The target was the DNA sulfur modification protein DndE. Its site was a largely helical surface, with hydrophobic side chains bordered by polar and charged ones, and the binder was a nanobody.

Target sequence: MKLQRLRVCEEVDLRLRTLKARTGLTPNLLCRLGFCLSLNDPTPPDPDQYPEDSQREINRYTLTGPWDSLFVALLKERCYQDGFGEDELDSHFRAHVNRGVLILYKQVRELEDLARLV

Starting nanobody: EVQLVESGGGLVQAGGSLRLFCAASGFDVSKYFMAWLRQAPGKRREWVAMILRSNISTYADSVKDRFTISRDNAKNTVSLQMNSLKPEDTAIYFCAADKFIITLLRLQFPHWGQGTQVTVSS

In silico complex, binder last:
């Protein structure tokens, strides 16, 4: 995977601002949680639904933190299960981040709701 | 009843090797994310290695190329081969299992062993 940064789509940028207001968590941490929720969703996300059309750029290594190699391995496993090749990892990383934020937005109204995720 | 039991720890000189074993009962190791974590005295518990359900293995940077995680589905065990050991590898090593990725970020695996001590002398 060669991706070092990504821009989220406009809807996800809006939801990140709302989630930050609800929880006090940074966009990087919210994207990290969302990514993990998206990997648990049995339906593969469609990268074409999440164009890079916002002003919000997320640094990959700030998002993944100390677990970058683990997140890449998890993404490879998920893409393999979904029938996608290694040349599609960058687009699917972005897709899982975007979709994951939307999943998180639907489940979390305040910081305390994060306990249900765990 | 779900149980994880670690073994194979001990005292070893720097540059030496050890192999840790994790025996699982009550669940199938092939259907879980299986991990090794470690905790040195006075430090936070840290992730060391993981083997995914697809047999993809991944490692913390500090142990990459020295440690190898593997799974034996017939014996329902996971092992950690540790080569070129350093004093910094001294820790209690824990085996952990989880079905769901989200719990990995909290280091709150629902299934843990009691740990096995590894001591590396200089």
């Amino acid at each position: 995977m060669k991706l070092q940064r990504l821009r989220v789509c406009e809807e996800v940028d809006l939801r990140l601002r709302t989630l930050k207001a609800r929880t006090g968590l940074t966009p990087n941490l919210l994207c990290r949680l969302g990514f993990c929720l998206s990997l648990n969703d049995p339906t593969p996300p469609d990268p074409d639904q999440y164009p890079e059309d916002s002003q919000r750029e997320i640094n990959r290594y700030t998002l993944t933190g100390p677990w970058d190699s683990l997140f890449v391995a998890l993404l490879k496993e998920r893409c393999y299960q979904d029938g996608f090749g290694e040349d599609e990892l960058d687009s699917h990383f972005r897709a899982h981040v975007n979709r994951g934020v939307l999943i998180l937005y639907k489940q979390v109204r305040e910081l305390e709701d994060l306990a249900r995720l765990v | 009843e779900v149980q994880l039991v670690e073994s194979g720890g001990g005292l070893v000189q720097a540059g030496g090797s050890l192999r840790l074993f994790c025996a699982a009962s009550g669940f199938d190791v092939s259907k879980y994310f299986m991990a090794w974590l470690r905790q040195a005295p006075g430090k936070r518990r840290e992730w060391v290695a993981m083997i995914l359900r697809s047999n993809i293995s991944t490692y913390a940077d500090s142990v990459k190329d020295r440690f190898t995680i593997s799974r034996d589905n017939a014996k329902n065990t996971v092992s950690l081969q540790m080569n070129s050991l350093k004093p910094e590898d001294t820790a209690i090593y824990f085996c952990a299992a989880d079905k769901f990725i989200i719990t990995l970020l909290r280091l709150q695996f629902p299934h843990w062993g009691q740990g096995t001590q590894v001591t590396v002398s200089s």

All structures and outcomes here came from prediction, and no affinity was measured. Numbering is sequential along each chain and follows no antibody scheme. Each variant was compared with its parent, the best design up to that point.

The first variant carried F100N and I101V in CDR3. F100 had grazed target N40, while I101 lay against target C36, L39 and L74. When assessed, the variant was predicted to outperform the starting design, and it became the parent. N100 remained peripheral, V101 kept C36 and L74 but let go of L39, and binder T103 reached target V118. Trimming bulk may have let the loop settle better, though neither substitution could be credited alone.

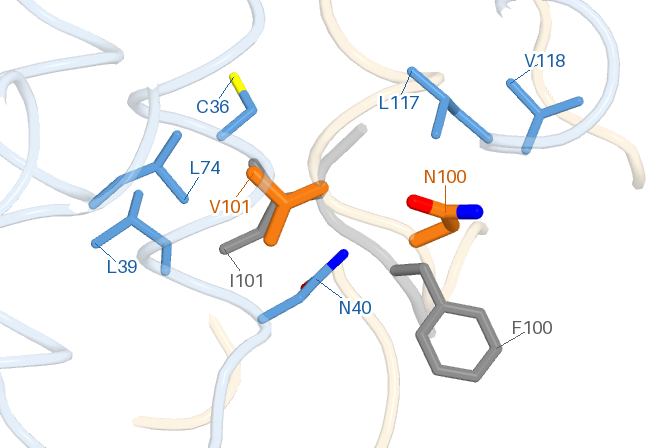
I101V and F100N near target C36, L39, N40 and L74, with old side chains gray, new ones orange and target residues blue. Here and below, any dashes link polar atoms that lie close in one sampled model; only those that persist from model to model count as bonds in the text.

Next came L52I in CDR2 and V101T. L52 had rested on target A73, L74 and E77, and V101 on target C36 and L74. These changes decreased the predicted affinity and were dropped. I52 kept the same partners, whereas T101 traded nonpolar contact for hydrogen bonds to target N40 and the C36 backbone. Threonine resembles valine in shape, but its new bonds may not have repaid the cost of stripping water from its hydroxyl.

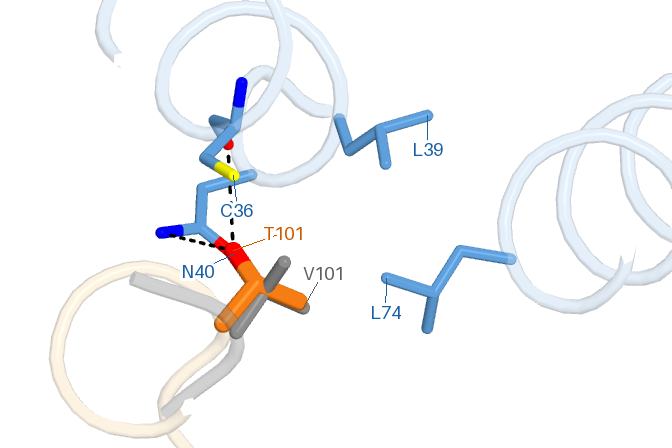
V101T beside target C36, L39, N40 and L74.

S54K was paired with I102L. S54 had hydrogen-bonded to target E77 through both backbone and side chain, and I102 had touched target C36, L37, L117 and V118. Placed in the parent, the pair left predicted binding about where it was and was not kept. K54 lost the side-chain bond but reached target Q81, while L102 retained only L117 and V118. Gains and losses may have cancelled.

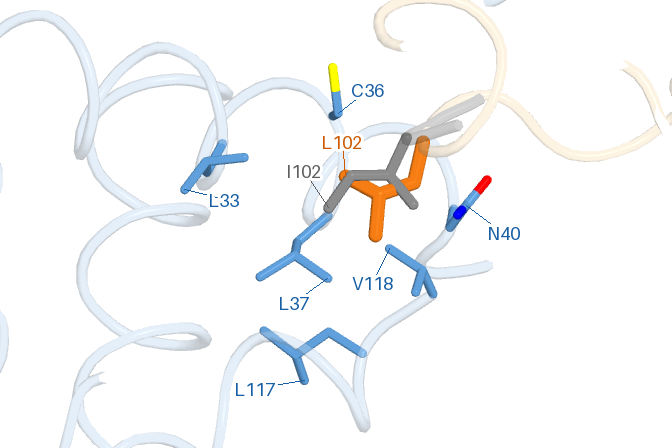
I102L among target C36, L37, L117 and V118.

Another variant combined S54L, Y59W and I102D, replacing the serine at target E77, a tyrosine whose backbone bonded to target S69, and the isoleucine in the target's C36 and L37 patch. Taking on all three brought essentially no change in modelled binding, so the parent stayed. L54 met target E77 and Q81, and W59 preserved the backbone bond. D102 left the hydrophobic patch, as a carboxylate might, and binder L105 lost target W67 and F71. The contacts did not explain why these losses were tolerated.

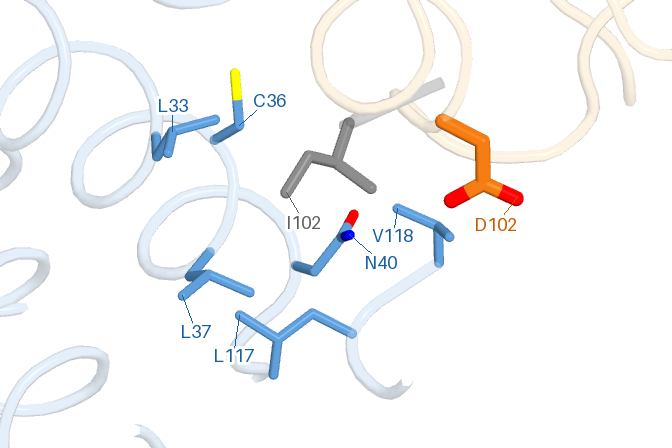
I102D with target C36, L37, N40 and L117.

R53P and I102M followed. R53 had formed a salt bridge and a backbone hydrogen bond with target E77, and I102 had spanned target C36, L37, L117 and V118. After these substitutions the complex was predicted to be far more stable, and both were carried forward. P53 leaned on E77, and M102 covered C36, L37 and L117. Binder S54 gained target Y80, binder L104 met target L74, and the binder V101 backbone bonded to target N40. Proline may have stiffened CDR2 in a useful shape, while flexible methionine may have eased the fit of CDR3.

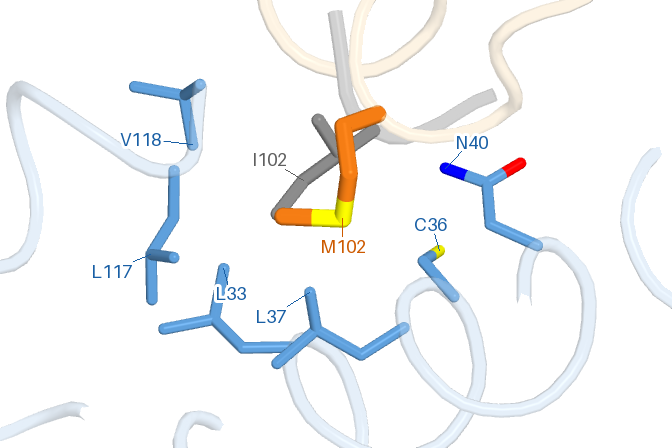
I102M facing target C36, L37, L117 and V118.

M102L was then tried with R106L. M102 had contacted target C36, L37 and L117, while R106 lay against target V118 and bonded to its backbone. In the computed assessment the variant performed like the parent, which was retained. L102 shifted to L117 and V118, and L106 only brushed V118. The arginine's hydrogen bond appeared dispensable in this setting.

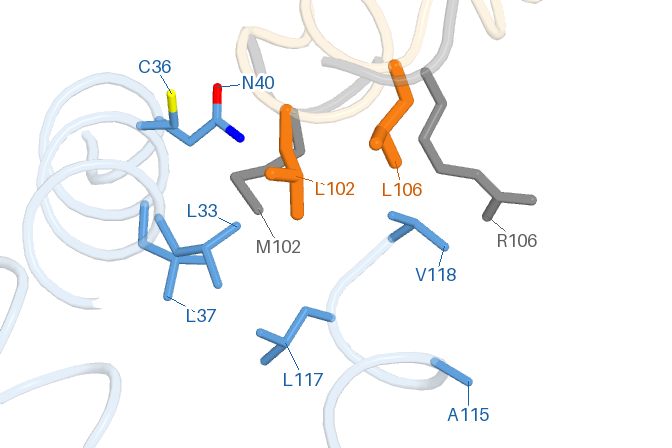
M102L and R106L near target C36, L37, L117 and V118.

F33Y in CDR1 came with I56T in CDR2. F33 had touched target L74, and I56 had stretched across target A73, K76 and E77. The changes sharply decreased the predicted affinity and were discarded. Y33 still met L74, but T56 held only A73. The smaller, polar threonine probably covered the aliphatic stems of K76 and E77 poorly, although the tyrosine hydroxyl could have added to the cost.

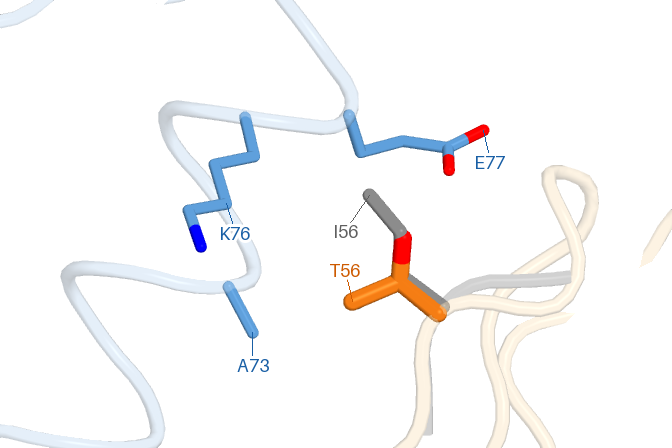
I56T alongside target A73, K76 and E77.

N100S was combined with V101T. N100 had by now formed a hydrogen bond to target N40, and V101 contacted target C36, L39, N40 and L74. Introduced into the parent, the pair shifted predicted binding unfavorably and was not kept. S100 scarcely reached N40, and T101 bonded to the C36 backbone and touched L39, without valine's backbone bond to N40. Both variants containing T101 had fared worse, suggesting a preference for a nonpolar residue there.

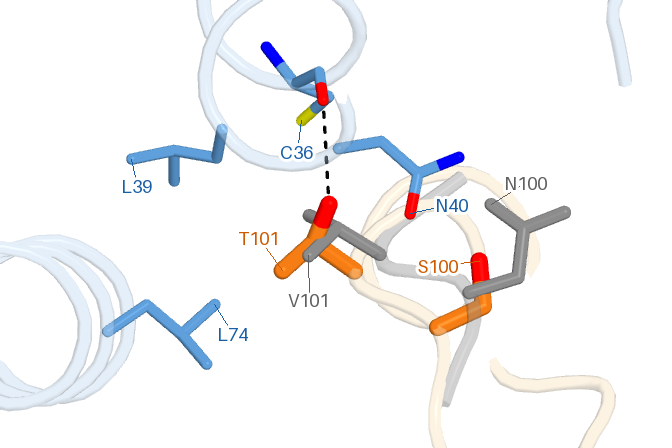
V101T and N100S beside target C36, L39, N40 and L74.

L52G and S54I both altered CDR2. L52 had covered target A73, L74 and E77, while S54 bonded to E77 and touched target Y80. Adopting them meant a predicted loss of binding, so the parent stood. G52 made almost no contact, and I54 lay along target E77, Y80 and Q81 without serine's side-chain bond. Since larger residues at 54 had been tolerated earlier, removing the leucine side chain seemed the likelier cause.

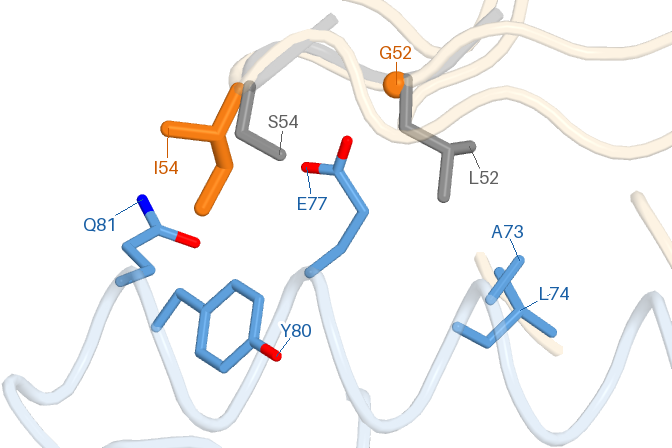
S54I and L52G with target A73, L74, E77, Y80 and Q81.

T58Y and N100H were made together. T58 had hydrogen-bonded to target S69 and nestled against target L70 and A73, while N100 bonded to target N40. Following these substitutions, the complex was predicted to be far less stable, and they were rejected. The variant could not be placed reliably on the target, so its contacts were unknown. Either ring might have crowded a space suited to a smaller polar residue.

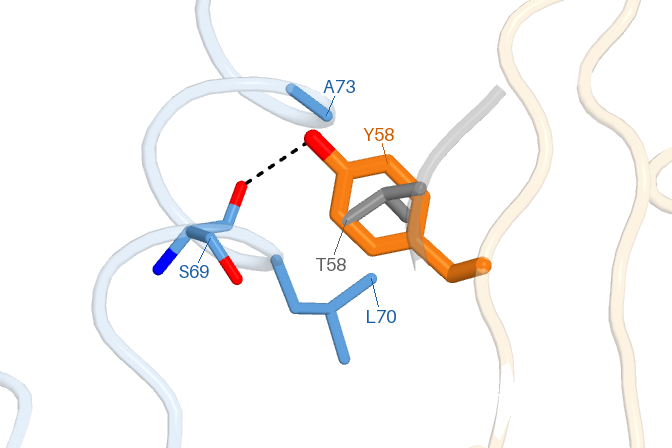
T58Y near target S69, L70 and A73.

The next variant carried S57T, K99T and L105I. S57 had no persistent target contact, K99 had skimmed target N40, and L105 had rested against target C36 and F71. On assessment, it was predicted to outperform the parent by a wide margin and replaced it. The new residues had the same partners as the old, while binder R106 moved off target V118 and bonded to the backbone of target L114. These contacts hardly explained so large a gain. All three new residues were beta-branched and might have restrained the loops.

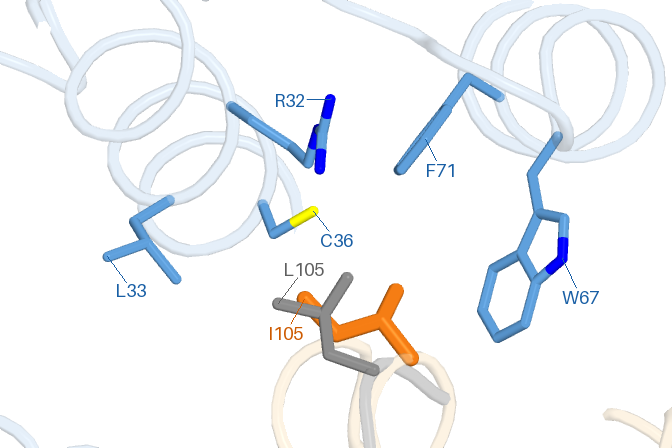
L105I among target L33, C36, W67 and F71.

T58A and M102L were applied to this parent. T58 had bonded to the side chain and backbone of target S69 and touched target L70 and A73; M102 had contacted target C36, L37, L117 and V118. The changes greatly decreased the computed affinity and were dropped. A58 kept only L70, L102 lost V118, and binder R106 lost its bond to target L114. Weakening both loops at once may have been costly.

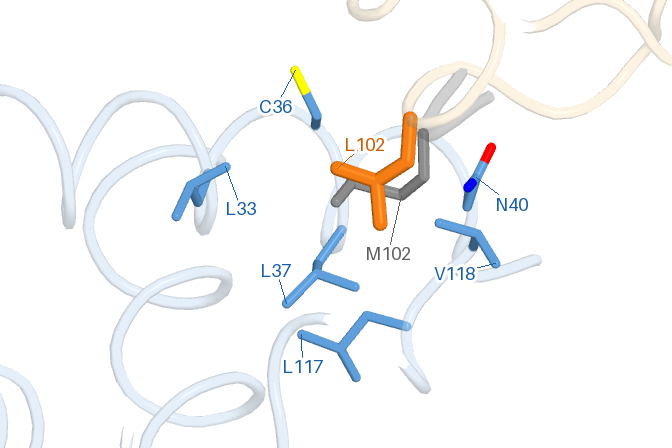
M102L facing target C36, L37, L117 and V118.

T58A was also combined with F33Y and T103R. T58 had supplied hydrogen bonds to target S69, F33 had touched target L74, and T103 had no lasting contact. In the parent, the three left predicted binding roughly unchanged and were not adopted. A58 again kept only target L70, Y33 stayed on L74, and R103 found no steady partner. A new hydrogen bond from binder S54 to target Q81, or the added charge, may have compensated. The T58 hydroxyl thus did not seem essential in every setting.

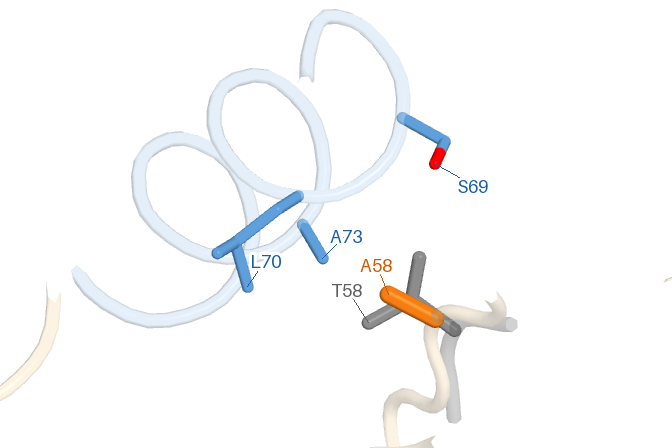
T58A beside target S69, L70 and A73.

The reversion P53R was paired with R106L. P53 had leaned on target E77, and R106 had bonded to the target L114 backbone. Taking on both produced a loss of modelled binding, and the parent remained. R53 recovered its salt bridge and backbone bond to E77, but binder S54 lost target Y80 and L106 made no sustained contact. As R106L had been tolerated earlier, proline's shape was perhaps worth more than the salt bridge.

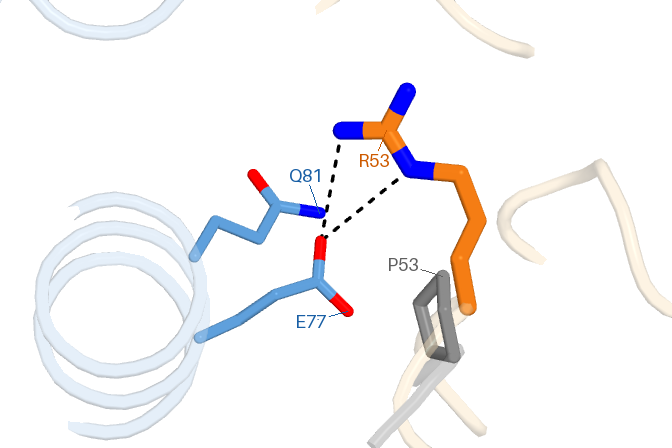
P53R with target E77 and Q81.

F33Y was next joined to M102L. F33 had sat on target L74, and M102 across target C36, L37, L117 and V118. After the substitutions the modelled complex was less stable, so neither was kept. Y33 retained L74, L102 gave up V118, and the bond from binder R106 to target L114 disappeared. Branched leucine may have spanned the patch less well, but its effect could not be separated from the tyrosine's.

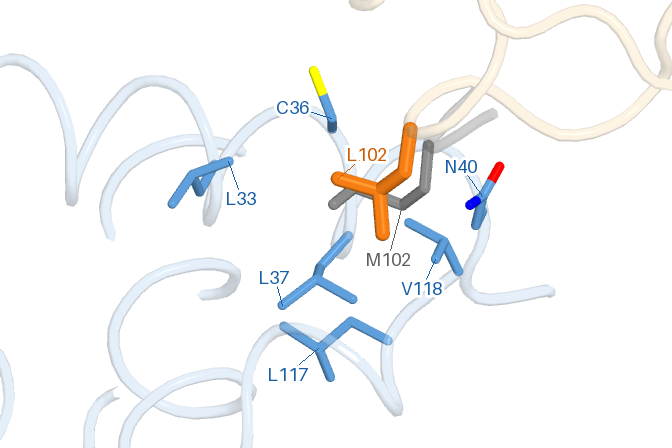
M102L near target C36, L37, L117 and V118.

K31S, T58A and M102L formed another variant. K31 in CDR1 had no regular target partner, T58 had bonded to target S69, and M102 had reached from target C36 and L37 to L117 and V118. When assessed, it was predicted to underperform the parent badly and was set aside. A58 only grazed its target neighbors, and L102 lost L37. This echoed the earlier pairing of T58A with M102L, suggesting that the large loss did not require K31S.

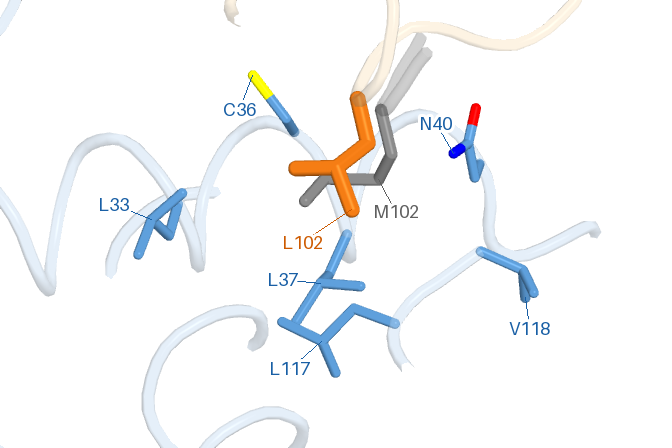
M102L among target L33, C36, L37, L117 and V118.

K31S and F33Y were tried together in CDR1, where K31 had made no steady contact and F33 had met target L74. The changes decreased the expected affinity and were not retained. S31 stayed unengaged and Y33 stayed on L74, while binder R106 lost its bond to target L114. A hydroxyl beside the nonpolar L74 may have been unfavorable, although the local contacts offered no clear explanation.

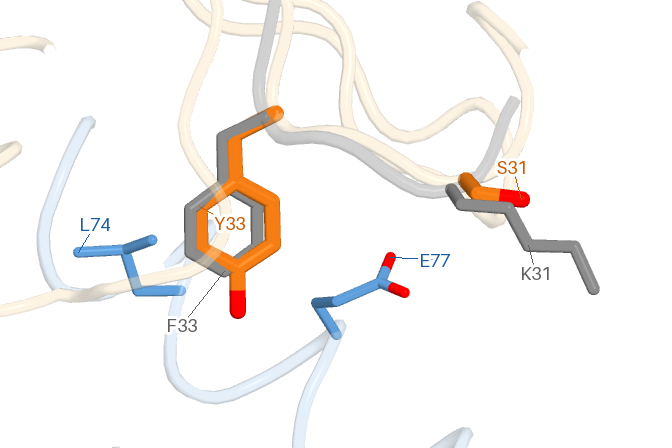
F33Y and K31S with target L74 and E77.

The best design overall carried R53P, S57T, K99T, F100N, I101V, I102M and L105I. It was predicted to bind far better than the starting nanobody, with a confidently modelled interface.

Final sequence: EVQLVESGGGLVQAGGSLRLFCAASGFDVSKYFMAWLRQAPGKRREWVAMILPSNITTYADSVKDRFTISRDNAKNTVSLQMNSLKPEDTAIYFCAADTNVMTLIRLQFPHWGQGTQVTVSS

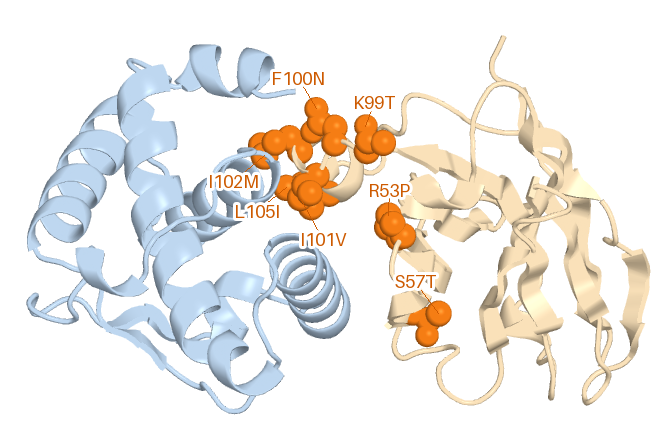
The whole final complex, with the target pale blue, the binder pale orange and side chains that differ from the start as orange spheres.

Overall, the predictions favored nonpolar coverage of DndE, edged with hydrogen bonds from compact polar residues. In CDR2, that meant aliphatic L52 and I56 over target A73, L74, K76 and E77, proline at 53, and a small hydroxyl-bearing T58 at target S69. Binder position 54 accepted more variety. Binder F33 covered target L74, and binder W47 and M50 covered target L70.

In CDR3, the favored arrangement placed N100 in a hydrogen bond with target N40 and gathered hydrophobic V101, M102 and I105 around target C36, with the methionine extending to target L117 and V118. Binder T57 and T99 accompanied a large predicted gain despite little direct contact.

The predictions generally disfavored threonine at binder position 56 or 101, glycine at 52, tyrosine at 33, T58Y with N100H, and T58A with M102L. Extra hydrogen bonds or a restored salt bridge did not guarantee better predicted binding. Because every variant changed several residues, these preferences remained inferences from combinations.